# Shaping a nanobody interface on a DUF3224 protein

The target was a bacterial DUF3224 domain-containing protein. Its binding site lay mostly across beta strands, with a mixture of methionines, aromatic rings and polar side chains, and extended into adjoining loops. Every structure and binding outcome described here was computed, and none was measured in an experiment.

Target sequence: MNQATGKFQVKGTPVELDSVTKQIGAMRMSFDKTFEGVLNATSVVAMMGIMDQSTGSGAYVALEKIDGELASKKGSFCLAHSSSMNRGIPKQSITVVPGSGTNELVGLSGSMEIEIKDGQHFYSFTYSFE

Starting nanobody (VHH) sequence: QVQLQESGGGLVQAGGSLRLSCAASGFTFDIYSMGWYRQAPGKEREFVAAINPYDSTNYADSVKGRFTISRDNAKNTVYLQMNSLKPEDTAVYYCAARPVFFGWRYRYWGQGTQVTVSS

Structure prediction before any mutation:
Amino acid sequence: MNQATGKFQVKGTPVELDSVTKQIGAMRMSFDKTFEGVLNATSVVAMMGIMDQSTGSGAYVALEKIDGELASKKGSFCLAHSSSMNRGIPKQSITVVPGSGTNELVGLSGSMEIEIKDGQHFYSFTYSFE
Amino acid sequence: QVQLQESGGGLVQAGGSLRLSCAASGFTFDIYSMGWYRQAPGKEREFVAAINPYDSTNYADSVKGRFTISRDNAKNTVYLQMNSLKPEDTAVYYCAARPVFFGWRYRYWGQGTQVTVSS
Repeated sequence: MNQATGKFQVKGTPVELDSVTKQIGAMRMSFDKTFEGVLNATSVVAMMGIMDQSTGSGAYVALEKIDGELASKKGSFCLAHSSSMNRGIPKQSITVVPGSGTNELVGLSGSMEIEIKDGQHFYSFTYSFE
Repeated sequence: QVQLQESGGGLVQAGGSLRLSCAASGFTFDIYSMGWYRQAPGKEREFVAAINPYDSTNYADSVKGRFTISRDNAKNTVYLQMNSLKPEDTAVYYCAARPVFFGWRYRYWGQGTQVTVSS
């Protein structure tokens, strides 16, 4: 297993809701990310979630496409996010979408952890190739 | 480093109004839920209001109809307009910031601003 660590910057944009999303009462956002470090790439994220800020409870799902370099290997891949929080207690999974790697990233599998420290976003990506 | 600086507190007569401001820096403001909490002497800190990045708001029952939270993403600032103030609103008011994605467990606090409502 290999590990890539670094920082990323992120910009969020609200997305117009369709009728089903309004009926669910979910929020929609897109994000643009720029990764630095062993993962040197950009990504786009589509996110949908239900969140209650007052209680610290909710859940979101997202799909992300990353395009750039991973340890000097060029290509793209996708991540699937599943996250929930129950009164401040989180569960989070961020994993490579099977079969999504392209070019030098064909066969990529892995999982990502995200940490925020003093307002800065850090990633730790544990990965391998088949 | 994350910084949240509240201002606008003070002494006001019952029935009056105050507007609190919270200037934020050191994080990506447009992906954070911003909020206000308050703590009266001898009591636990309690939720007052929150606003997420696309302006959806939530209020404690005790302040609904009297308080309005708003945000200005261009100025990285969140506001609390407090109308029809009561002596029971006397507390230290704290600005809070929580990312809505990618790290919900993290929450940051300001140092607080005193609001005193005299009868």

Residues were numbered sequentially along each chain, without an antibody numbering scheme. In the starting model, the binder's third complementarity-determining region (CDR3) laid Phe101, Phe102 and Trp104 against the strands, while CDR1, CDR2 and the framework made smaller contacts. Each design was built from the best so far, called the incumbent, and ranked against it.

## CDR3 and its neighbours on the strands

The binder with G103D, in CDR3, matched the incumbent in predicted binding. Gly103 had only grazed target Ile116, whereas the aspartate rested against it, and binder Phe102 also reached target Val10. The added contact brought no evident benefit, so the starting design stayed.

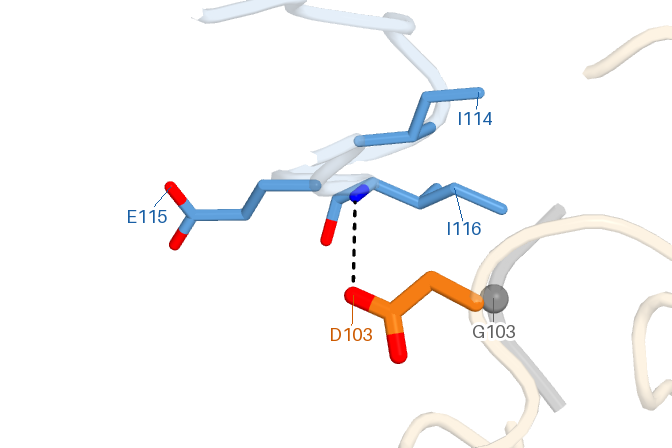
G103D beside target Ile114, Glu115 and Ile116, with the old residue in gray, the new side chain in orange and target residues in blue. The close-ups each come from a single predicted structure, whose polar contacts are dashed; a bond that most other predictions lack is treated as absent in the text.

The CDR1 pair D30E and Y32R registered a predicted loss of affinity. Glu30 remained at the fringe near target Lys11 and Gly12, while Arg32 found no lasting partner in place of the tyrosine's faint contact with target Ile116 and Gly119. The whole binder shifted, separating its Pro99 from target Ile116 and its Phe47 from target Ser54. These peripheral residues may have helped set the binding orientation.

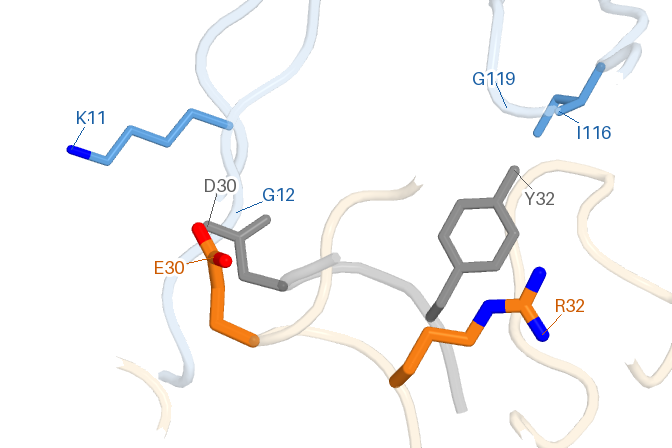
D30E and Y32R with target Lys11, Gly12, Ile116 and Gly119.

Computed binding by the design with I31N, F101R and Y108F trailed far behind the incumbent's. Binder Ile31 had touched target Phe31, Phe101 had occupied a patch of target methionines and aromatics, and Tyr108 had hydrogen-bonded to the backbone of target Gly119. The variant could not be placed reliably, leaving its contacts unknown. Burying arginine's charge in a nonpolar patch was a plausible cause, but the substitutions were not separated.

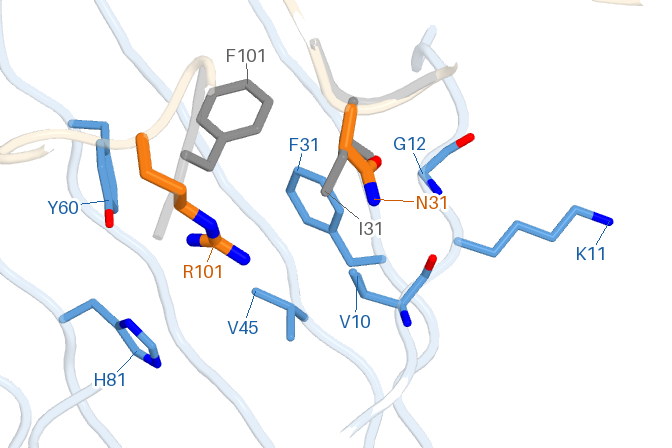
F101R and I31N, overlaid on the incumbent's pose, near target Val10, Phe31, Val45 and Tyr60.

With Y32I, N52S and W104V swapped in, the nanobody ended up a much weaker predicted binder. Again, no dependable arrangement emerged. Binder Tyr32 and Asn52 had made only glancing contacts, but Trp104 had spread across target Met51, Gly58, Ala59, Tyr60, Ser84 and Met85. Valine cannot cover the area of an indole ring, which made W104V the likeliest contributor.

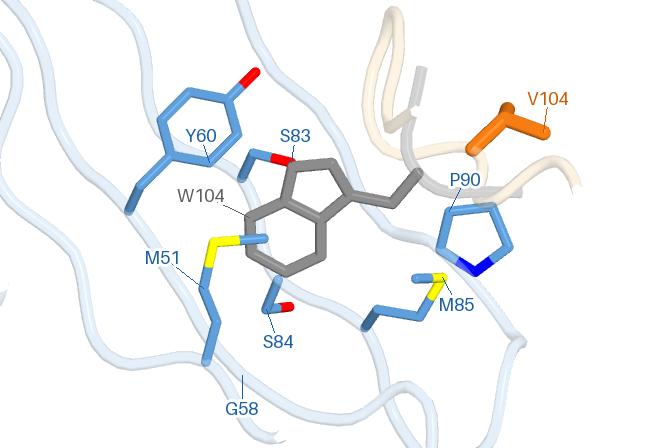
W104V, overlaid on the incumbent's pose, near target Met51, Gly58, Tyr60 and Met85.

The binder with F101I was predicted to outbind the incumbent and took its place. Isoleucine kept the ring's contacts with target Phe31, Met47 and Tyr60 but gave up Met27, Met29 and Met51. Meanwhile, binder Phe102 gained target Val10 and Val45, and binder Phe47 reached target Gln53. A smaller hydrophobic side chain may have let its neighbours settle more comfortably, even though it touched less of the target itself.

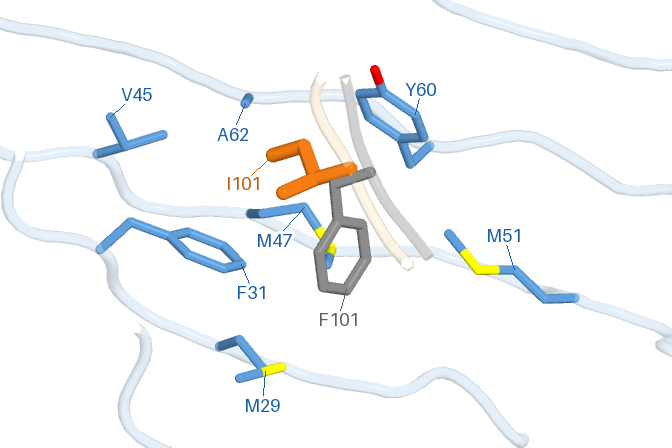
F101I among target Met29, Phe31, Met47, Met51 and Tyr60.

## The rim of the site

S33G with A50R brought a predicted drop in affinity. Binder Ser33 had hydrogen-bonded to target Gln53, and Ala50 had nestled against the same glutamine. Glycine had no hydroxyl to offer, and the long arginine only skimmed that loop. Binder Tyr37 also lost its hydrogen bond to the backbone of target Gln53, suggesting that the pair had disturbed a close fit around this residue.

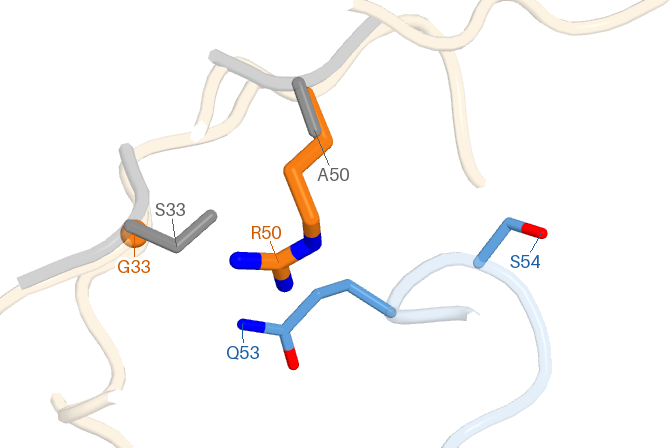
A50R and S33G beside target Gln53 and Ser54.

Modelled binding by the F27Q design fell far short of the incumbent's. Binder Phe27 had scarcely reached target Gly119, and the glutamine scarcely reached target Gln9. Contacts between the binder's N terminus and target Asp118 were rearranged, but the contacts did not readily explain so large a loss. The ring may have supported the shape of CDR1 from within.

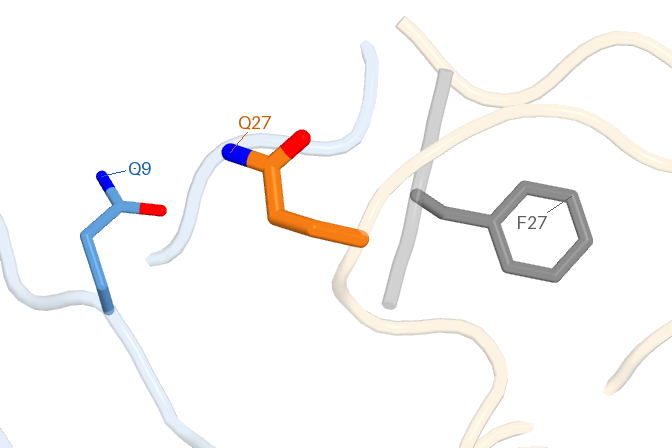
F27Q near target Gln9, with the earlier binder overlaid on the new pose.

## The CDR3 pocket and the CDR2 flank

Given N58K, F102D and G103D together, the nanobody became a stronger predicted binder, and all three were carried forward. In CDR2, Lys58 turned a marginal approach to target Asp52 into a salt bridge and hydrogen-bonded to target Ser54. Asp102 surrendered some of the phenylalanine's nonpolar contacts but formed a salt bridge with target Lys33 and a side-chain hydrogen bond to target His121. Asp103 lay against target Glu115 and Ile116, bonding to the latter's backbone.

The pocket around binder position 102 thus held polar partners that could plausibly offset the cost of burying a charge. G103D alone had been neutral earlier, so the gain probably involved the other substitutions or their combination.

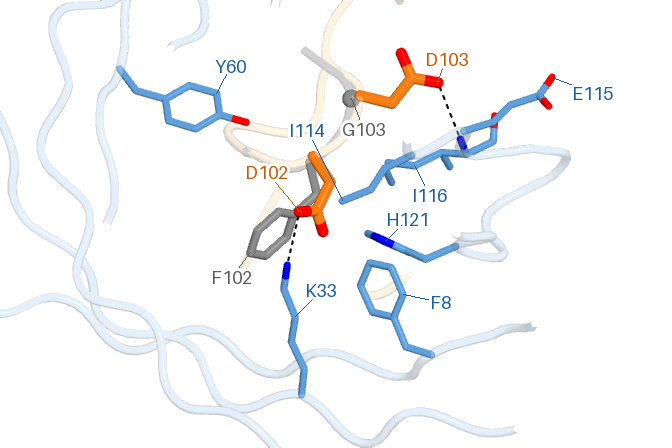
F102D and G103D with target Phe8, Lys33, Glu115, Ile116 and His121.

D102S with D103I registered a large loss of predicted affinity. Ser102 merely brushed target Tyr60, Gln92 and Ile114, with no salt bridge to Lys33. Ile103 left target Ile116 for a faint contact with Met85, and binder Val100 and Ile101 came away from target Met47. Removing both carboxylates appeared to unseat this stretch of CDR3.

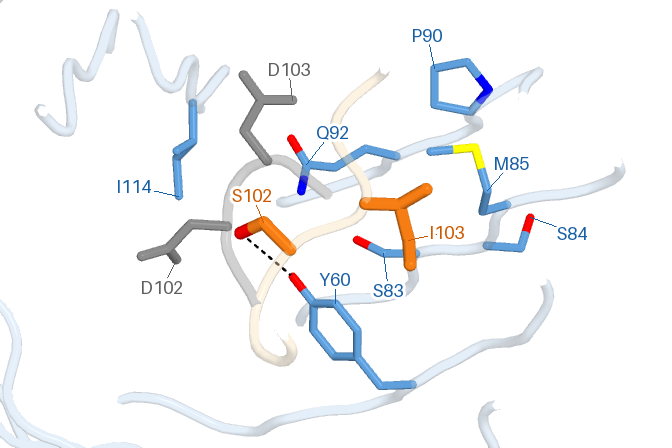
D102S and D103I near target Tyr60, Met85, Gln92 and Ile114.

The binder with Y54V and Y108L outperformed the incumbent in predicted binding and succeeded it. In CDR2, Val54 retained the tyrosine's contact with target Met27 and added Pro14. Leu108 lost the hydrogen bond to the backbone of target Gly119 and had no consistent partner. Elsewhere, binder Asn52 met target Met27 and binder Arg98 met target Met51. Closer seating of CDR2 on this nonpolar flank was a reasonable explanation, although neither substitution was tried alone.

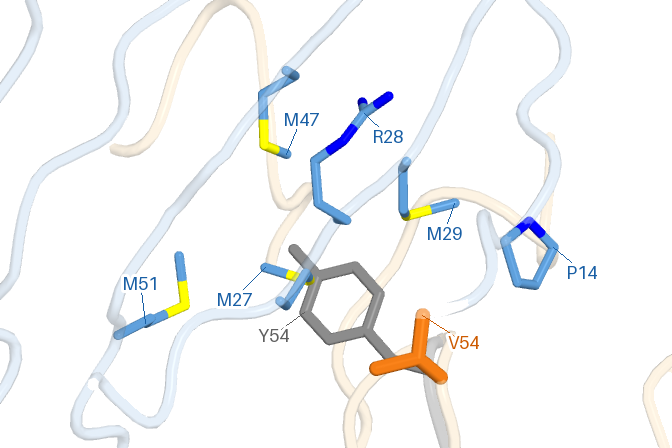
Y54V beside target Pro14, Met27 and Met29.

Predicted binding by the A50T design resembled that of the incumbent, which was retained. Threonine sat against target Gln53 as alanine had, so the position seemed to have room for a small branch. Several contacts lapsed without evident cost, including that of binder Arg98 with target Met51.

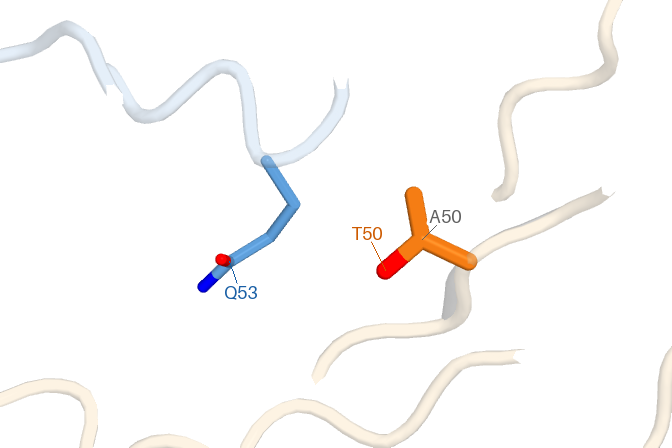
A50T next to target Gln53.

## Along the edges of the pocket

With D103I alone, the nanobody ended up a weaker predicted binder. Isoleucine still touched target Ile116 but could not hydrogen-bond to its backbone through the side chain, and contact with target Glu115 disappeared. Binder Pro99 also parted from target Ile116. In this setting, a polar group seemed to suit position 103 better than a branched hydrocarbon. The loss was milder than when D102S had accompanied it, hinting that Asp102 mattered too, though the incumbents differed.

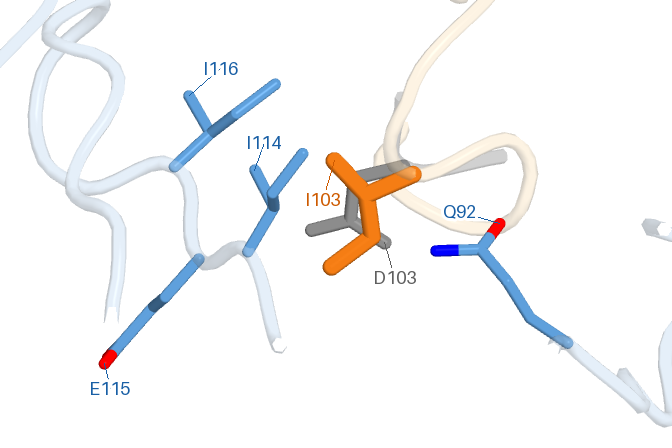
D103I with target Gln92, Ile114, Glu115 and Ile116.

The binder with I31T was predicted to equal the incumbent and was not carried forward. Threonine preserved the contact with target Phe31 and added Lys11, consistent with a position that accepted either branched side chain. Binder Asp102 lost its hydrogen bond to target His121, suggesting that this bond was not decisive by itself.

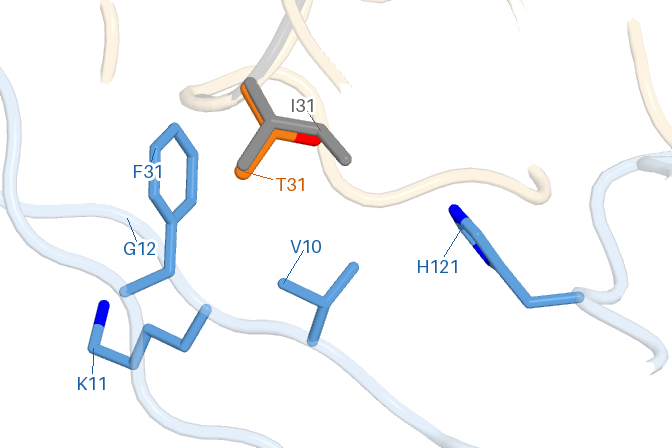
I31T near target Val10, Lys11, Phe31 and His121.

P53Q with Y106L showed a decline in computed affinity. The binder's new glutamine lay against target Met29, as the proline had. Binder Tyr106, however, had covered target Ile116, Asp118 and Gly119 and hydrogen-bonded to the Gly119 backbone, whereas leucine retained only Ile116. That shorter reach could have explained the result, although removing proline might also have loosened CDR2, where Val54 lost target Met27.

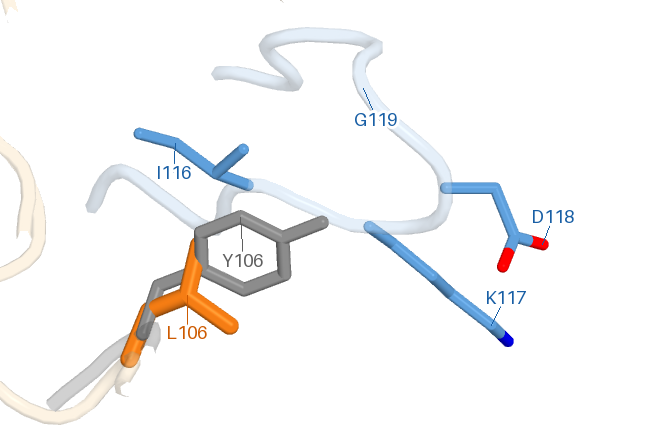
Y106L beside target Ile116, Lys117, Asp118 and Gly119.

Expected binding by the design with K58N, D102F and Y106K lagged behind the incumbent's. Asn58 gave up the salt bridge to target Asp52, and Lys106 made only slight contact with target Glu115 and Ile116. Phe102 filled its pocket broadly, reaching target Val10, Phe31 and His81, but could not form a salt bridge with Lys33. The extra nonpolar contact apparently failed to repay the combined losses.

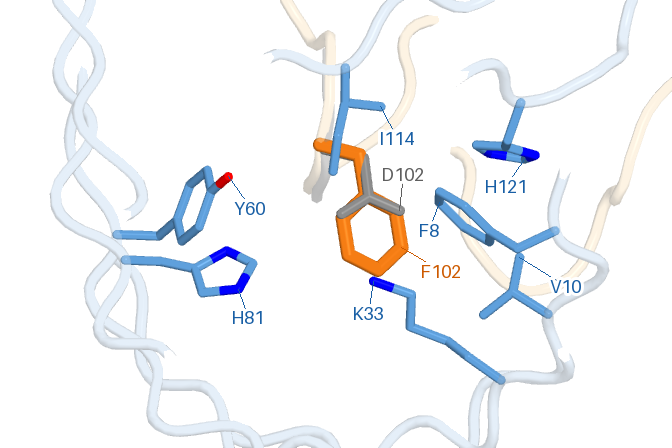
D102F among target Phe8, Val10, Lys33, His81 and His121.

Swapping in P99I, D103V and R105F left a weaker predicted binder. Ile99 kept target Ile116 and added His121, Val103 lay against target Ile114 and Ile116, and Phe105 preserved the arginine's contact with target Pro90. Yet the hydrogen bonds from binder Asp103 and Arg105 to the target backbone, at Ile116 and Ile114 respectively, were gone. As with D103I, hydrophobic contact seemed a poor exchange for polar bonding along this strand, though the loss of proline's rigidity may also have counted.

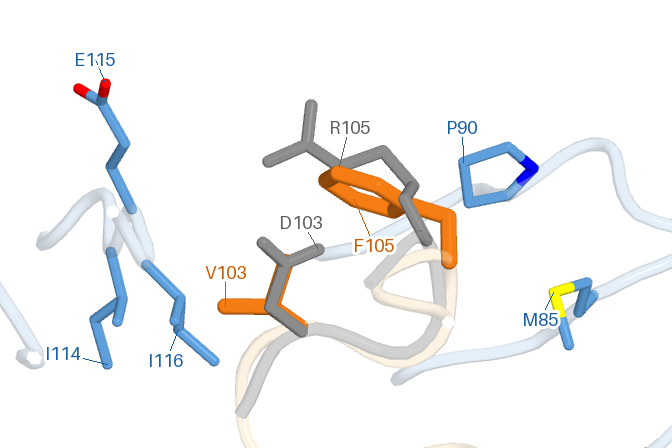
D103V and R105F with target Met85, Pro90, Ile114 and Ile116.

## The interface as a whole

The best design carried Y54V, N58K, F101I, F102D, G103D and Y108L. It ranked far above the start in predicted binding, and its interface was modelled with confidence.

Final nanobody sequence: QVQLQESGGGLVQAGGSLRLSCAASGFTFDIYSMGWYRQAPGKEREFVAAINPVDSTKYADSVKGRFTISRDNAKNTVYLQMNSLKPEDTAVYYCAARPVIDDWRYRLWGQGTQVTVSS

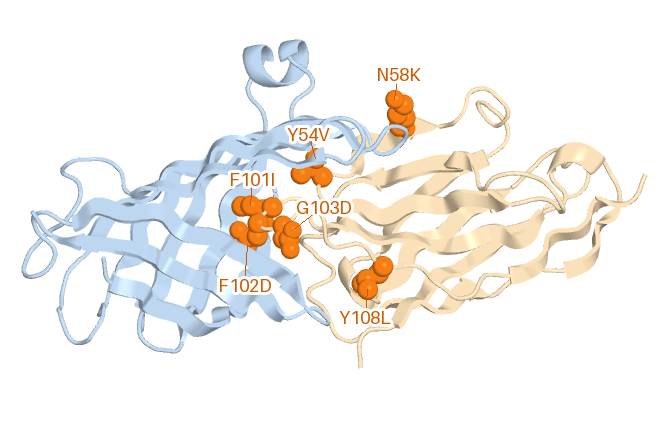
The final complex, with the target in pale blue, the binder in pale orange and side chains that differ from the start as orange spheres.

The predictions favored a CDR3 that combined hydrophobic cover with well-placed polar groups. On the binder, that meant a compact hydrophobic Ile101 against target Phe31, Met47 and Tyr60, and a broad Trp104 across target Met51 and Met85. Between them, acidic Asp102 paired with target Lys33, while binder Asp103, Arg105 and Tyr106 bonded to the target backbone between Ile114 and Gly119. On the flanks, the favored design set a basic Lys58 against target Asp52, a modest hydrophobic Val54 against target Pro14 and Met27, and a serine at 33 and a small residue at 50 around target Gln53. Many of these preferences were inferred from grouped substitutions.

Binder positions 31 and 50 tolerated threonine. The clearest predicted penalties from single substitutions came from replacing binder Phe27 with glutamine and Asp103 with isoleucine. The grouped designs also argued against arginine at 101 or 50, a small side chain at 104, and trading salt bridges or bonds to the target backbone for more nonpolar contact.